# Nanobody interactions with a DUF2249 protein from Vibrio tapetis

The target was a DUF2249 domain-containing protein from Vibrio tapetis, and the sequence used may represent a single domain of it.

Target sequence: MDLQQVTSLDVSELEPPQPMQLITAALQKLAIGEVVSVKHRRIPFPLFDMLAGRFDYFCDEITSSHYQIYFWQLKDSKAKALAEHLSLNSRSKDQRDLEKLDLEKLALKKLGNHKSSSEHDK

The binding site combined a helical patch bearing Phe45, Pro46, Phe48 and Asp49 with a strand running from Asp56 to Glu61. Nearby loops and a further helix, carrying Ser87 and Arg91, completed it. The binder was a 123-residue nanobody.

Starting sequence: QVQLQESGGGLVQAGSSLRLACAATGSTFSSYNMGWYRQAPGKQRGMVAIISAYGTPLYADSVKGRFTISRDNAKNTVYLQMNSLKPEDTATYYCHAEPYDTTFSPEPPPSYWGQGTQVTVSS

Residues were numbered sequentially along each chain, without an antibody numbering scheme. All structures and effects described here came from calculation, and none was measured experimentally. Each design carried a single edit to the current lead, the best design up to that point, and was compared with it.

## CDR2 against the helical patch and strand

The first edit changed isoleucine 50 to leucine, at a position resting against the target's Phe45. Predicted affinity increased, and this design became the current lead. Leu50 retained the same partner, so the contacts did not explain the gain, although its different branching may have fitted the aromatic ring better.

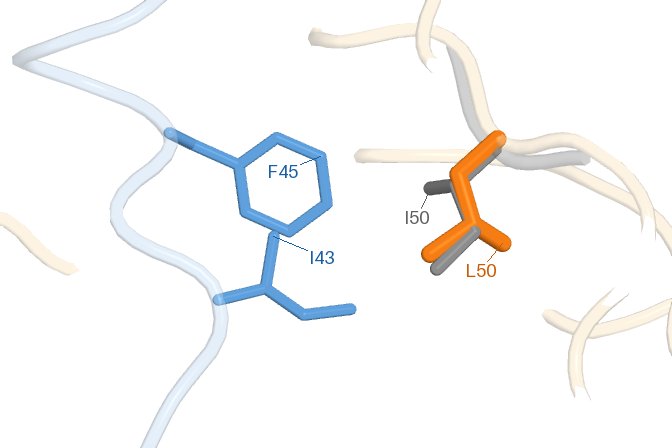
Isoleucine 50 to leucine beside target Ile43 and Phe45, with the old side chain in gray, the new one in orange and target residues in blue. The close-ups each come from a single predicted structure, whose polar contacts are dashed; some don't hold up in repeat predictions, and the text doesn't count them.

The next design changed proline 57 to isoleucine, replacing a residue that only grazed the target's Tyr57. The calculation strongly disfavored it. Ile57 found no stable partner, and although binder Leu58 gained contact with target Phe45, other contacts disappeared, including the backbone hydrogen bond between binder Tyr59 and target Cys59. Proline's rigid ring may have held this segment in shape for pairing with the target strand.

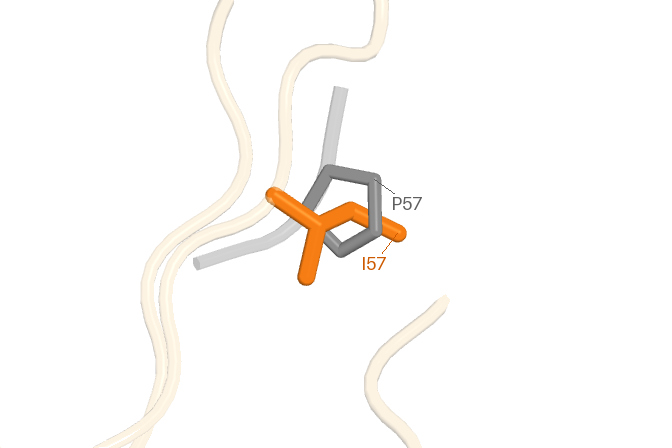
Proline 57 to isoleucine, with the old binder laid onto the new pose and no target residue near enough to draw.

The same lightly contacting position was also changed from proline 57 to tyrosine. This was predicted to weaken binding greatly, and the complex could not be modelled reliably. The failure of both an aliphatic and an aromatic replacement was consistent with a structural role for proline.

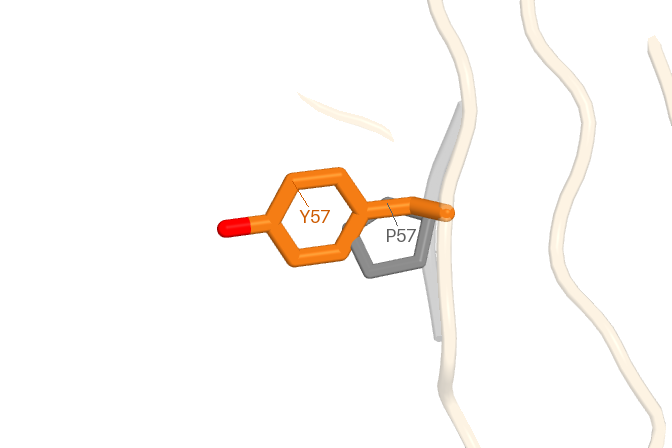
Proline 57 to tyrosine, laid onto the earlier pose, with no target residue near enough to draw.

Changing leucine 58 to phenylalanine enlarged a side chain nestled among the target's Ile43, Phe48, Tyr57 and Cys59. Predicted affinity fell sharply. The ring kept those partners and added Phe45, while binder Leu50 reached target Ile43, but framework Asp61 lost its hydrogen bonds to target Asp60 and Ser87. The extra bulk may have displaced the neighboring part of the interface.

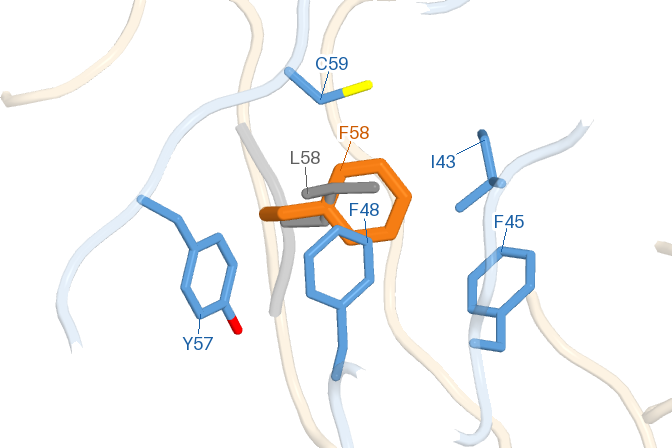
Leucine 58 to phenylalanine among target Ile43, Phe45, Phe48, Tyr57 and Cys59.

An edit of tyrosine 54 to arginine replaced a ring lying against the target's Asp49. It was expected to hurt considerably. The binder shifted, and Arg54 formed a salt bridge with target Asp60, far from the old partner, while approaching the like-charged Arg91. Framework contacts with target Ser87 and Phe58 were lost, and the new salt bridge apparently did not compensate for the disturbed pose.

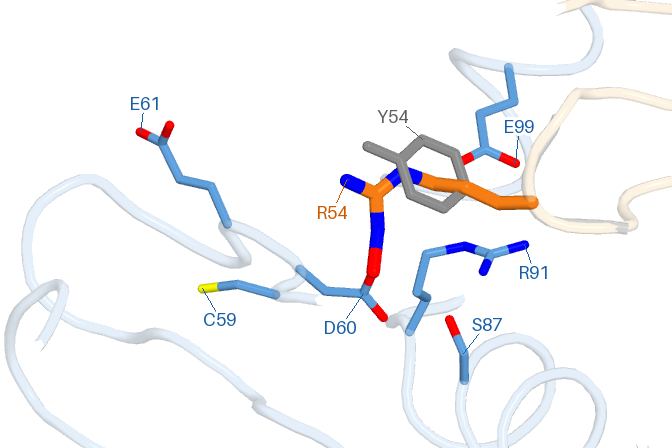
Tyrosine 54 to arginine near target Asp60 and Arg91, with the old binder laid onto the new pose.

Another design changed serine 52 to tyrosine. The serine touched the target's Phe45 and hydrogen-bonded to Asp49. The edit was heavily disfavored by the calculation, which gave no dependable placement of the binder. Tyrosine also carries a hydroxyl, but its ring was probably too large for this space.

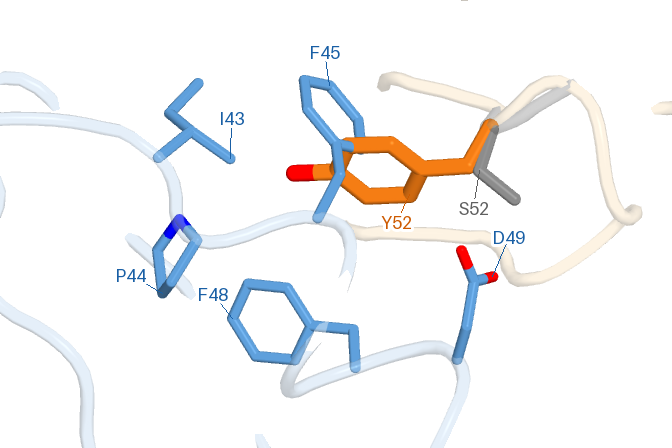
Serine 52 to tyrosine, laid onto the earlier pose beside target Phe45, Phe48 and Asp49.

## CDR3 at the edge of the site

The edit of serine 105 to histidine concerned a residue whose backbone hydrogen-bonded to the target's Arg42. A large decrease in affinity was predicted, and the binding mode became uncertain. Histidine could in principle make the same backbone bond, so its bulk or an effect on loop shape may have been responsible.

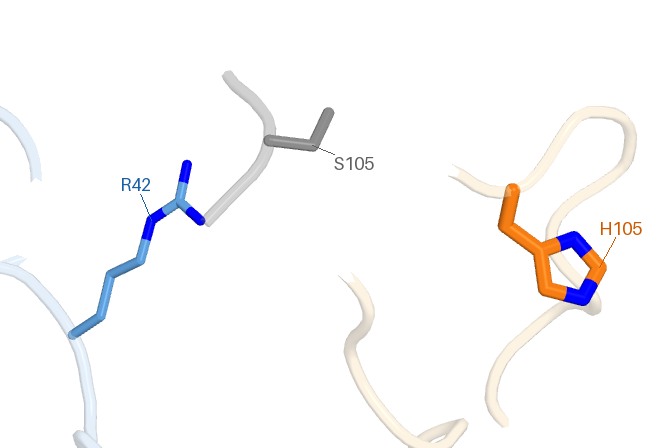
Serine 105 to histidine, laid onto the earlier pose near target Arg42.

Changing threonine 102 to serine removed a methyl group from a residue with no persistent target contact. Predicted affinity was essentially unchanged, and the edit was not kept. Ser102 brushed target Pro46 and binder Phe104 gained contact with target His40, while binder Asp61 lost its hydrogen bond to target Ser87. The methyl group appeared to matter little.

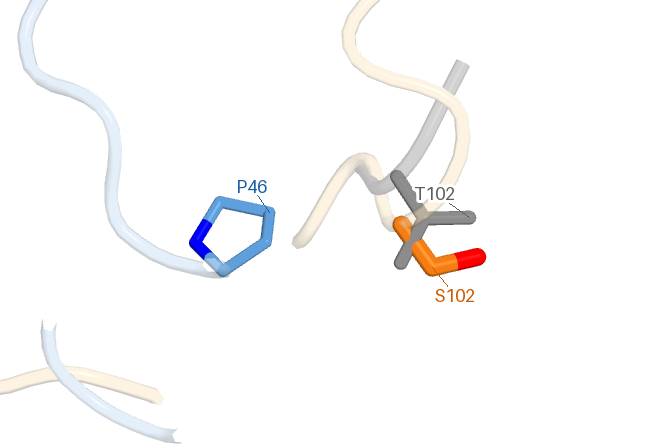
Threonine 102 to serine near target Pro46.

## The residues facing target Phe45

The change of serine 52 to glycine removed the side chain that met the target's Phe45 and Asp49. The calculation disfavored it, though less severely than tyrosine. Gly52 only skimmed Phe45 and lacked the hydrogen bond to Asp49, while binder Leu50 gained contact with target Ile43. This suggested that the serine made a useful contribution beyond simply being small.

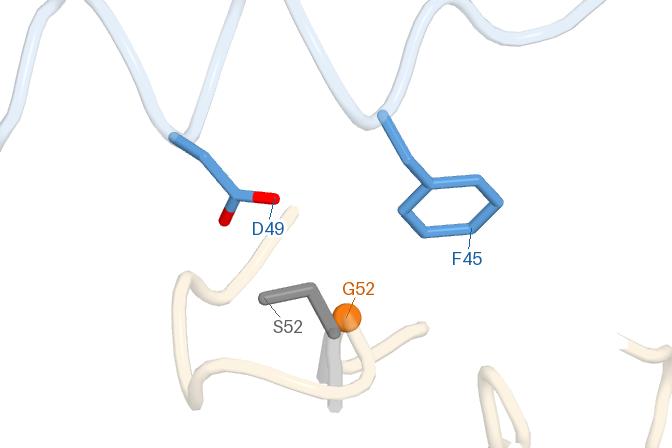
Serine 52 to glycine beside target Phe45 and Asp49.

In CDR1, an edit of asparagine 33 to valine altered another neighbor of the target's Phe45. Binding was predicted to weaken markedly, and no reliable complex emerged. A nonpolar group might seem suited to a phenyl ring, but asparagine's flat, polar amide may have provided a fit or local support that valine could not.

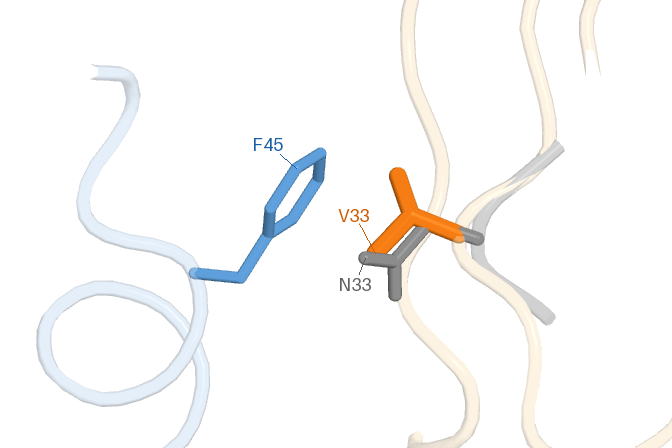
Asparagine 33 to valine, laid onto the earlier pose beside target Phe45.

## CDR3 and the target's prolines

The next edit, phenylalanine 104 to methionine, replaced a ring that leaned on the target's Pro16. It was predicted to strengthen binding and joined Leu50 in the current lead. Met104 lay against target Arg42, Pro44 and Pro46 instead. Its flexible, nonpolar chain may have followed this uneven surface more easily than a rigid ring.

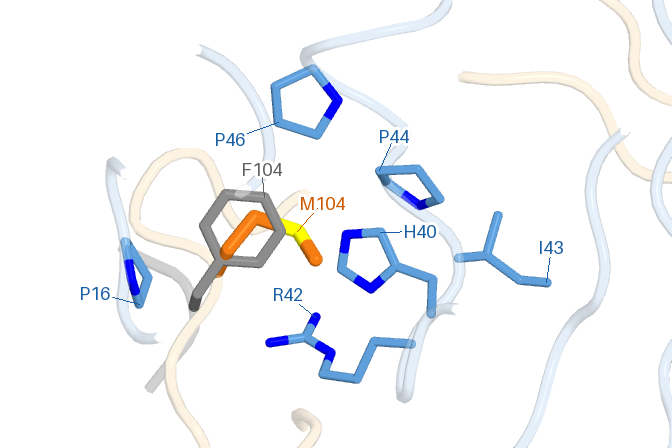
Phenylalanine 104 to methionine, with target Pro16, Arg42, Pro44 and Pro46.

A nearby edit changed proline 106 to asparagine, at a position in only marginal contact with the target's Glu15, Arg41 and Arg42. Predicted affinity dropped steeply, and the binder could not be placed with confidence. Such faint contacts hardly accounted for the loss, which may instead have reflected proline's restraint of the CDR3 backbone.

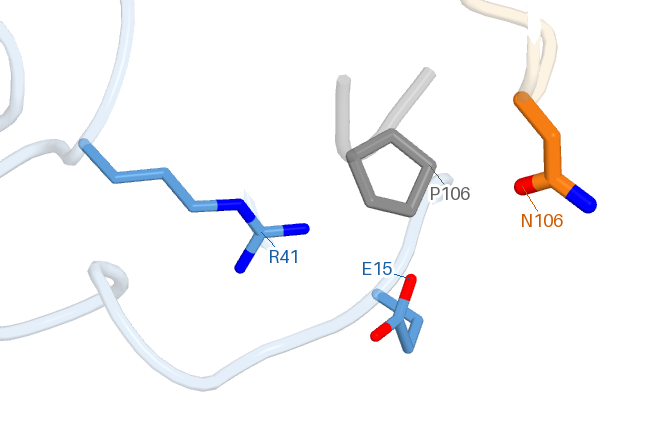
Proline 106 to asparagine, laid onto the earlier pose near target Glu15 and Arg41.

## CDR2 and CDR3 around the helical patch

Changing serine 52 to valine put a branched, nonpolar group in place of the hydroxyl-bearing side chain beside the target's Phe45 and Asp49. This was expected to hurt badly. The binder adopted a different pose, with Val52 against target Met20, Gln21 and Thr24. Added bulk without a hydrogen-bond donor probably made the original arrangement unfavorable.

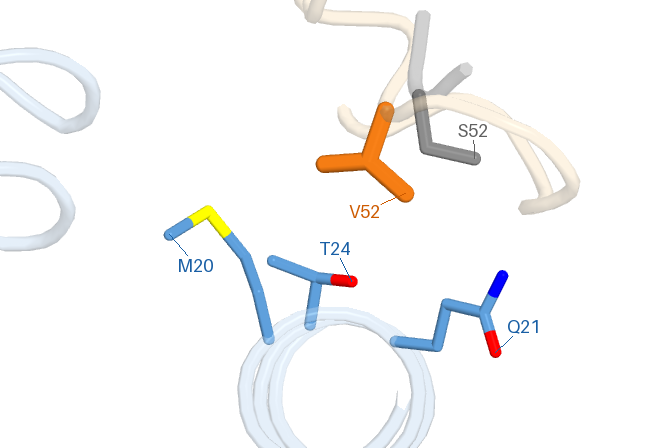
Serine 52 to valine near target Met20, Gln21 and Thr24, with the old binder laid onto the new pose.

The edit of leucine 58 to isoleucine reshaped the side chain touching the target's Ile43, Phe48, Tyr57 and Cys59 without changing its size. The calculation favored it, and it was carried into the current lead. Ile58 settled against target Phe45 and Phe48, and binder Leu50 reached target Ile43. Because phenylalanine at this position had also brought the Phe45 and Ile43 contacts, the benefit more likely came from compact shape, or from isoleucine's preference for an extended backbone.

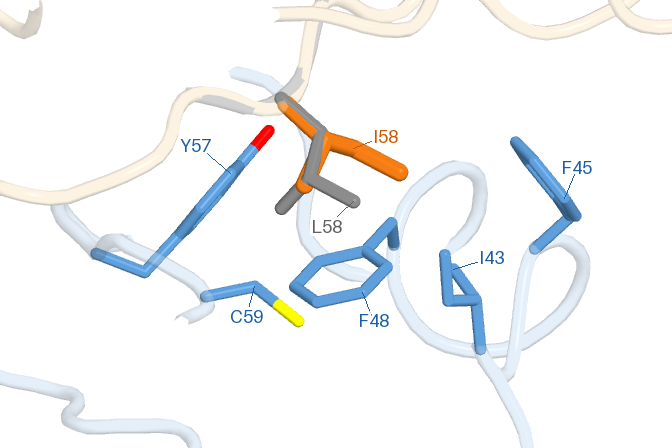
Leucine 58 to isoleucine among target Ile43, Phe45, Phe48, Tyr57 and Cys59.

In CDR3, changing threonine 103 to glycine removed a side chain at a position that just reached the target's Pro16. The edit was expected neither to help nor to hurt appreciably, and the current lead stood. Gly103 made glancing contact with target Pro16, Arg42 and Pro46, while binder Tyr100 lost contact with target Phe45. The threonine side chain seemed largely dispensable.

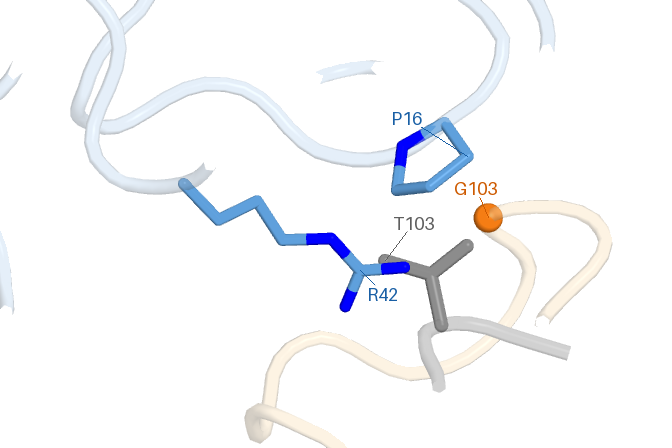
Threonine 103 to glycine near target Pro16 and Arg42.

The change of serine 52 to glutamate introduced a charge where the serine had touched the target's Phe45 and bonded to Asp49. Predicted affinity decreased greatly, and no trustworthy pose was obtained. Glutamate probably crowded the site, as inferred for tyrosine and valine, and would also have repelled Asp49.

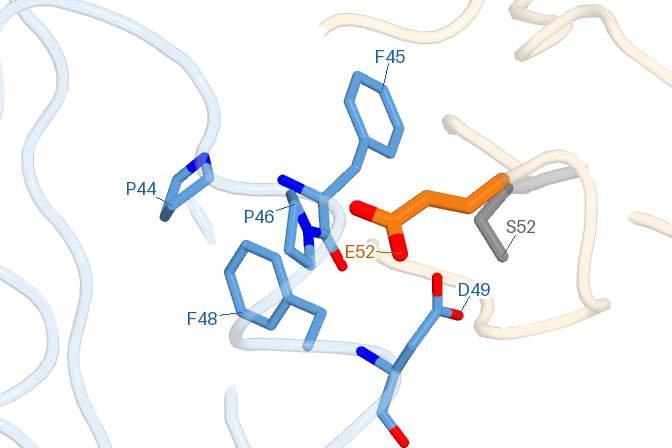
Serine 52 to glutamate, laid onto the earlier pose beside target Phe45, Phe48 and Asp49.

## CDR1 beside the helical patch

An edit of asparagine 33 to leucine exchanged the amide next to the target's Phe45 for a hydrocarbon of similar size. The calculation strongly disfavored it and left the binding mode unresolved. Together with the valine result, this suggested that the amide's polarity or planar shape mattered.

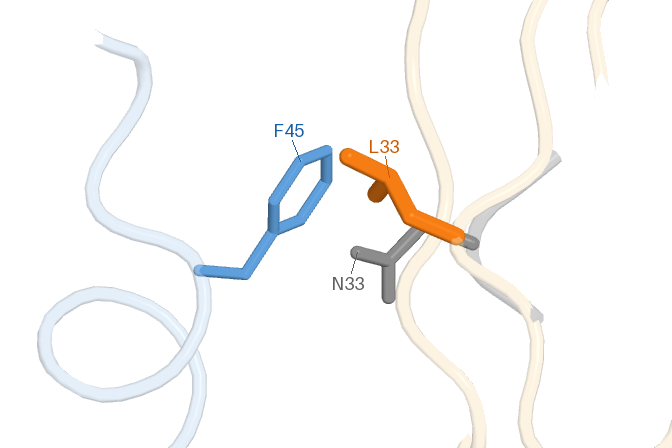
Asparagine 33 to leucine, laid onto the earlier pose beside target Phe45.

## What the target favored in a binder

The best design combined isoleucine 50 to leucine, phenylalanine 104 to methionine and leucine 58 to isoleucine. It had a confidently modelled interface and was predicted to bind far more strongly than the starting nanobody.

Final sequence: QVQLQESGGGLVQAGSSLRLACAATGSTFSSYNMGWYRQAPGKQRGMVALISAYGTPIYADSVKGRFTISRDNAKNTVYLQMNSLKPEDTATYYCHAEPYDTTMSPEPPPSYWGQGTQVTVSS

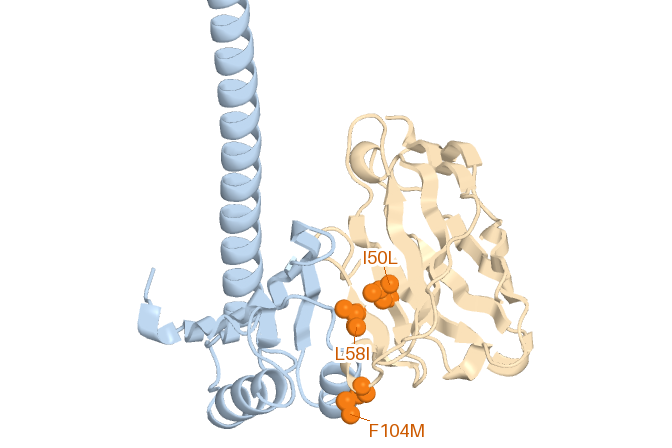
The final complex, with the target in pale blue, the binder in pale orange and side chains that differ from the start as orange spheres.

The modelled interface centered on target Phe45, which was surrounded by binder Asn33, Leu50, Ser52, Ile58, Glu98 and Tyr100. The predictions favored leucine at 50 and isoleucine at 58, with polar asparagine retained at 33. Target Asp49 accepted hydrogen bonds from binder Ser52, Thr56 and Tyr100 and lay against binder Tyr54. At 52, the small serine was preferred to every replacement tried.

Along the target strand, binder Pro57 and Tyr59 made backbone hydrogen bonds to Tyr57 and Cys59, respectively. In the framework, Met47 contacted target Cys59 and Glu61, while Asp61 and Lys64 formed salt bridges with target Arg91 and Asp56. These framework positions were never edited, so their importance remained untested. In CDR3, methionine was favored at 104, although its contacts were not among those of the final model, and 102 and 103 tolerated smaller residues.

The predictions argued against replacing the binder's prolines at 57 and 106, enlarging or removing the side chain at 52, and introducing aliphatic residues at 33, arginine at 54, phenylalanine at 58 or histidine at 105. Overall, they favored modest reshaping of nonpolar side chains, with the hydrogen bonds to the target's Asp49 and strand left intact.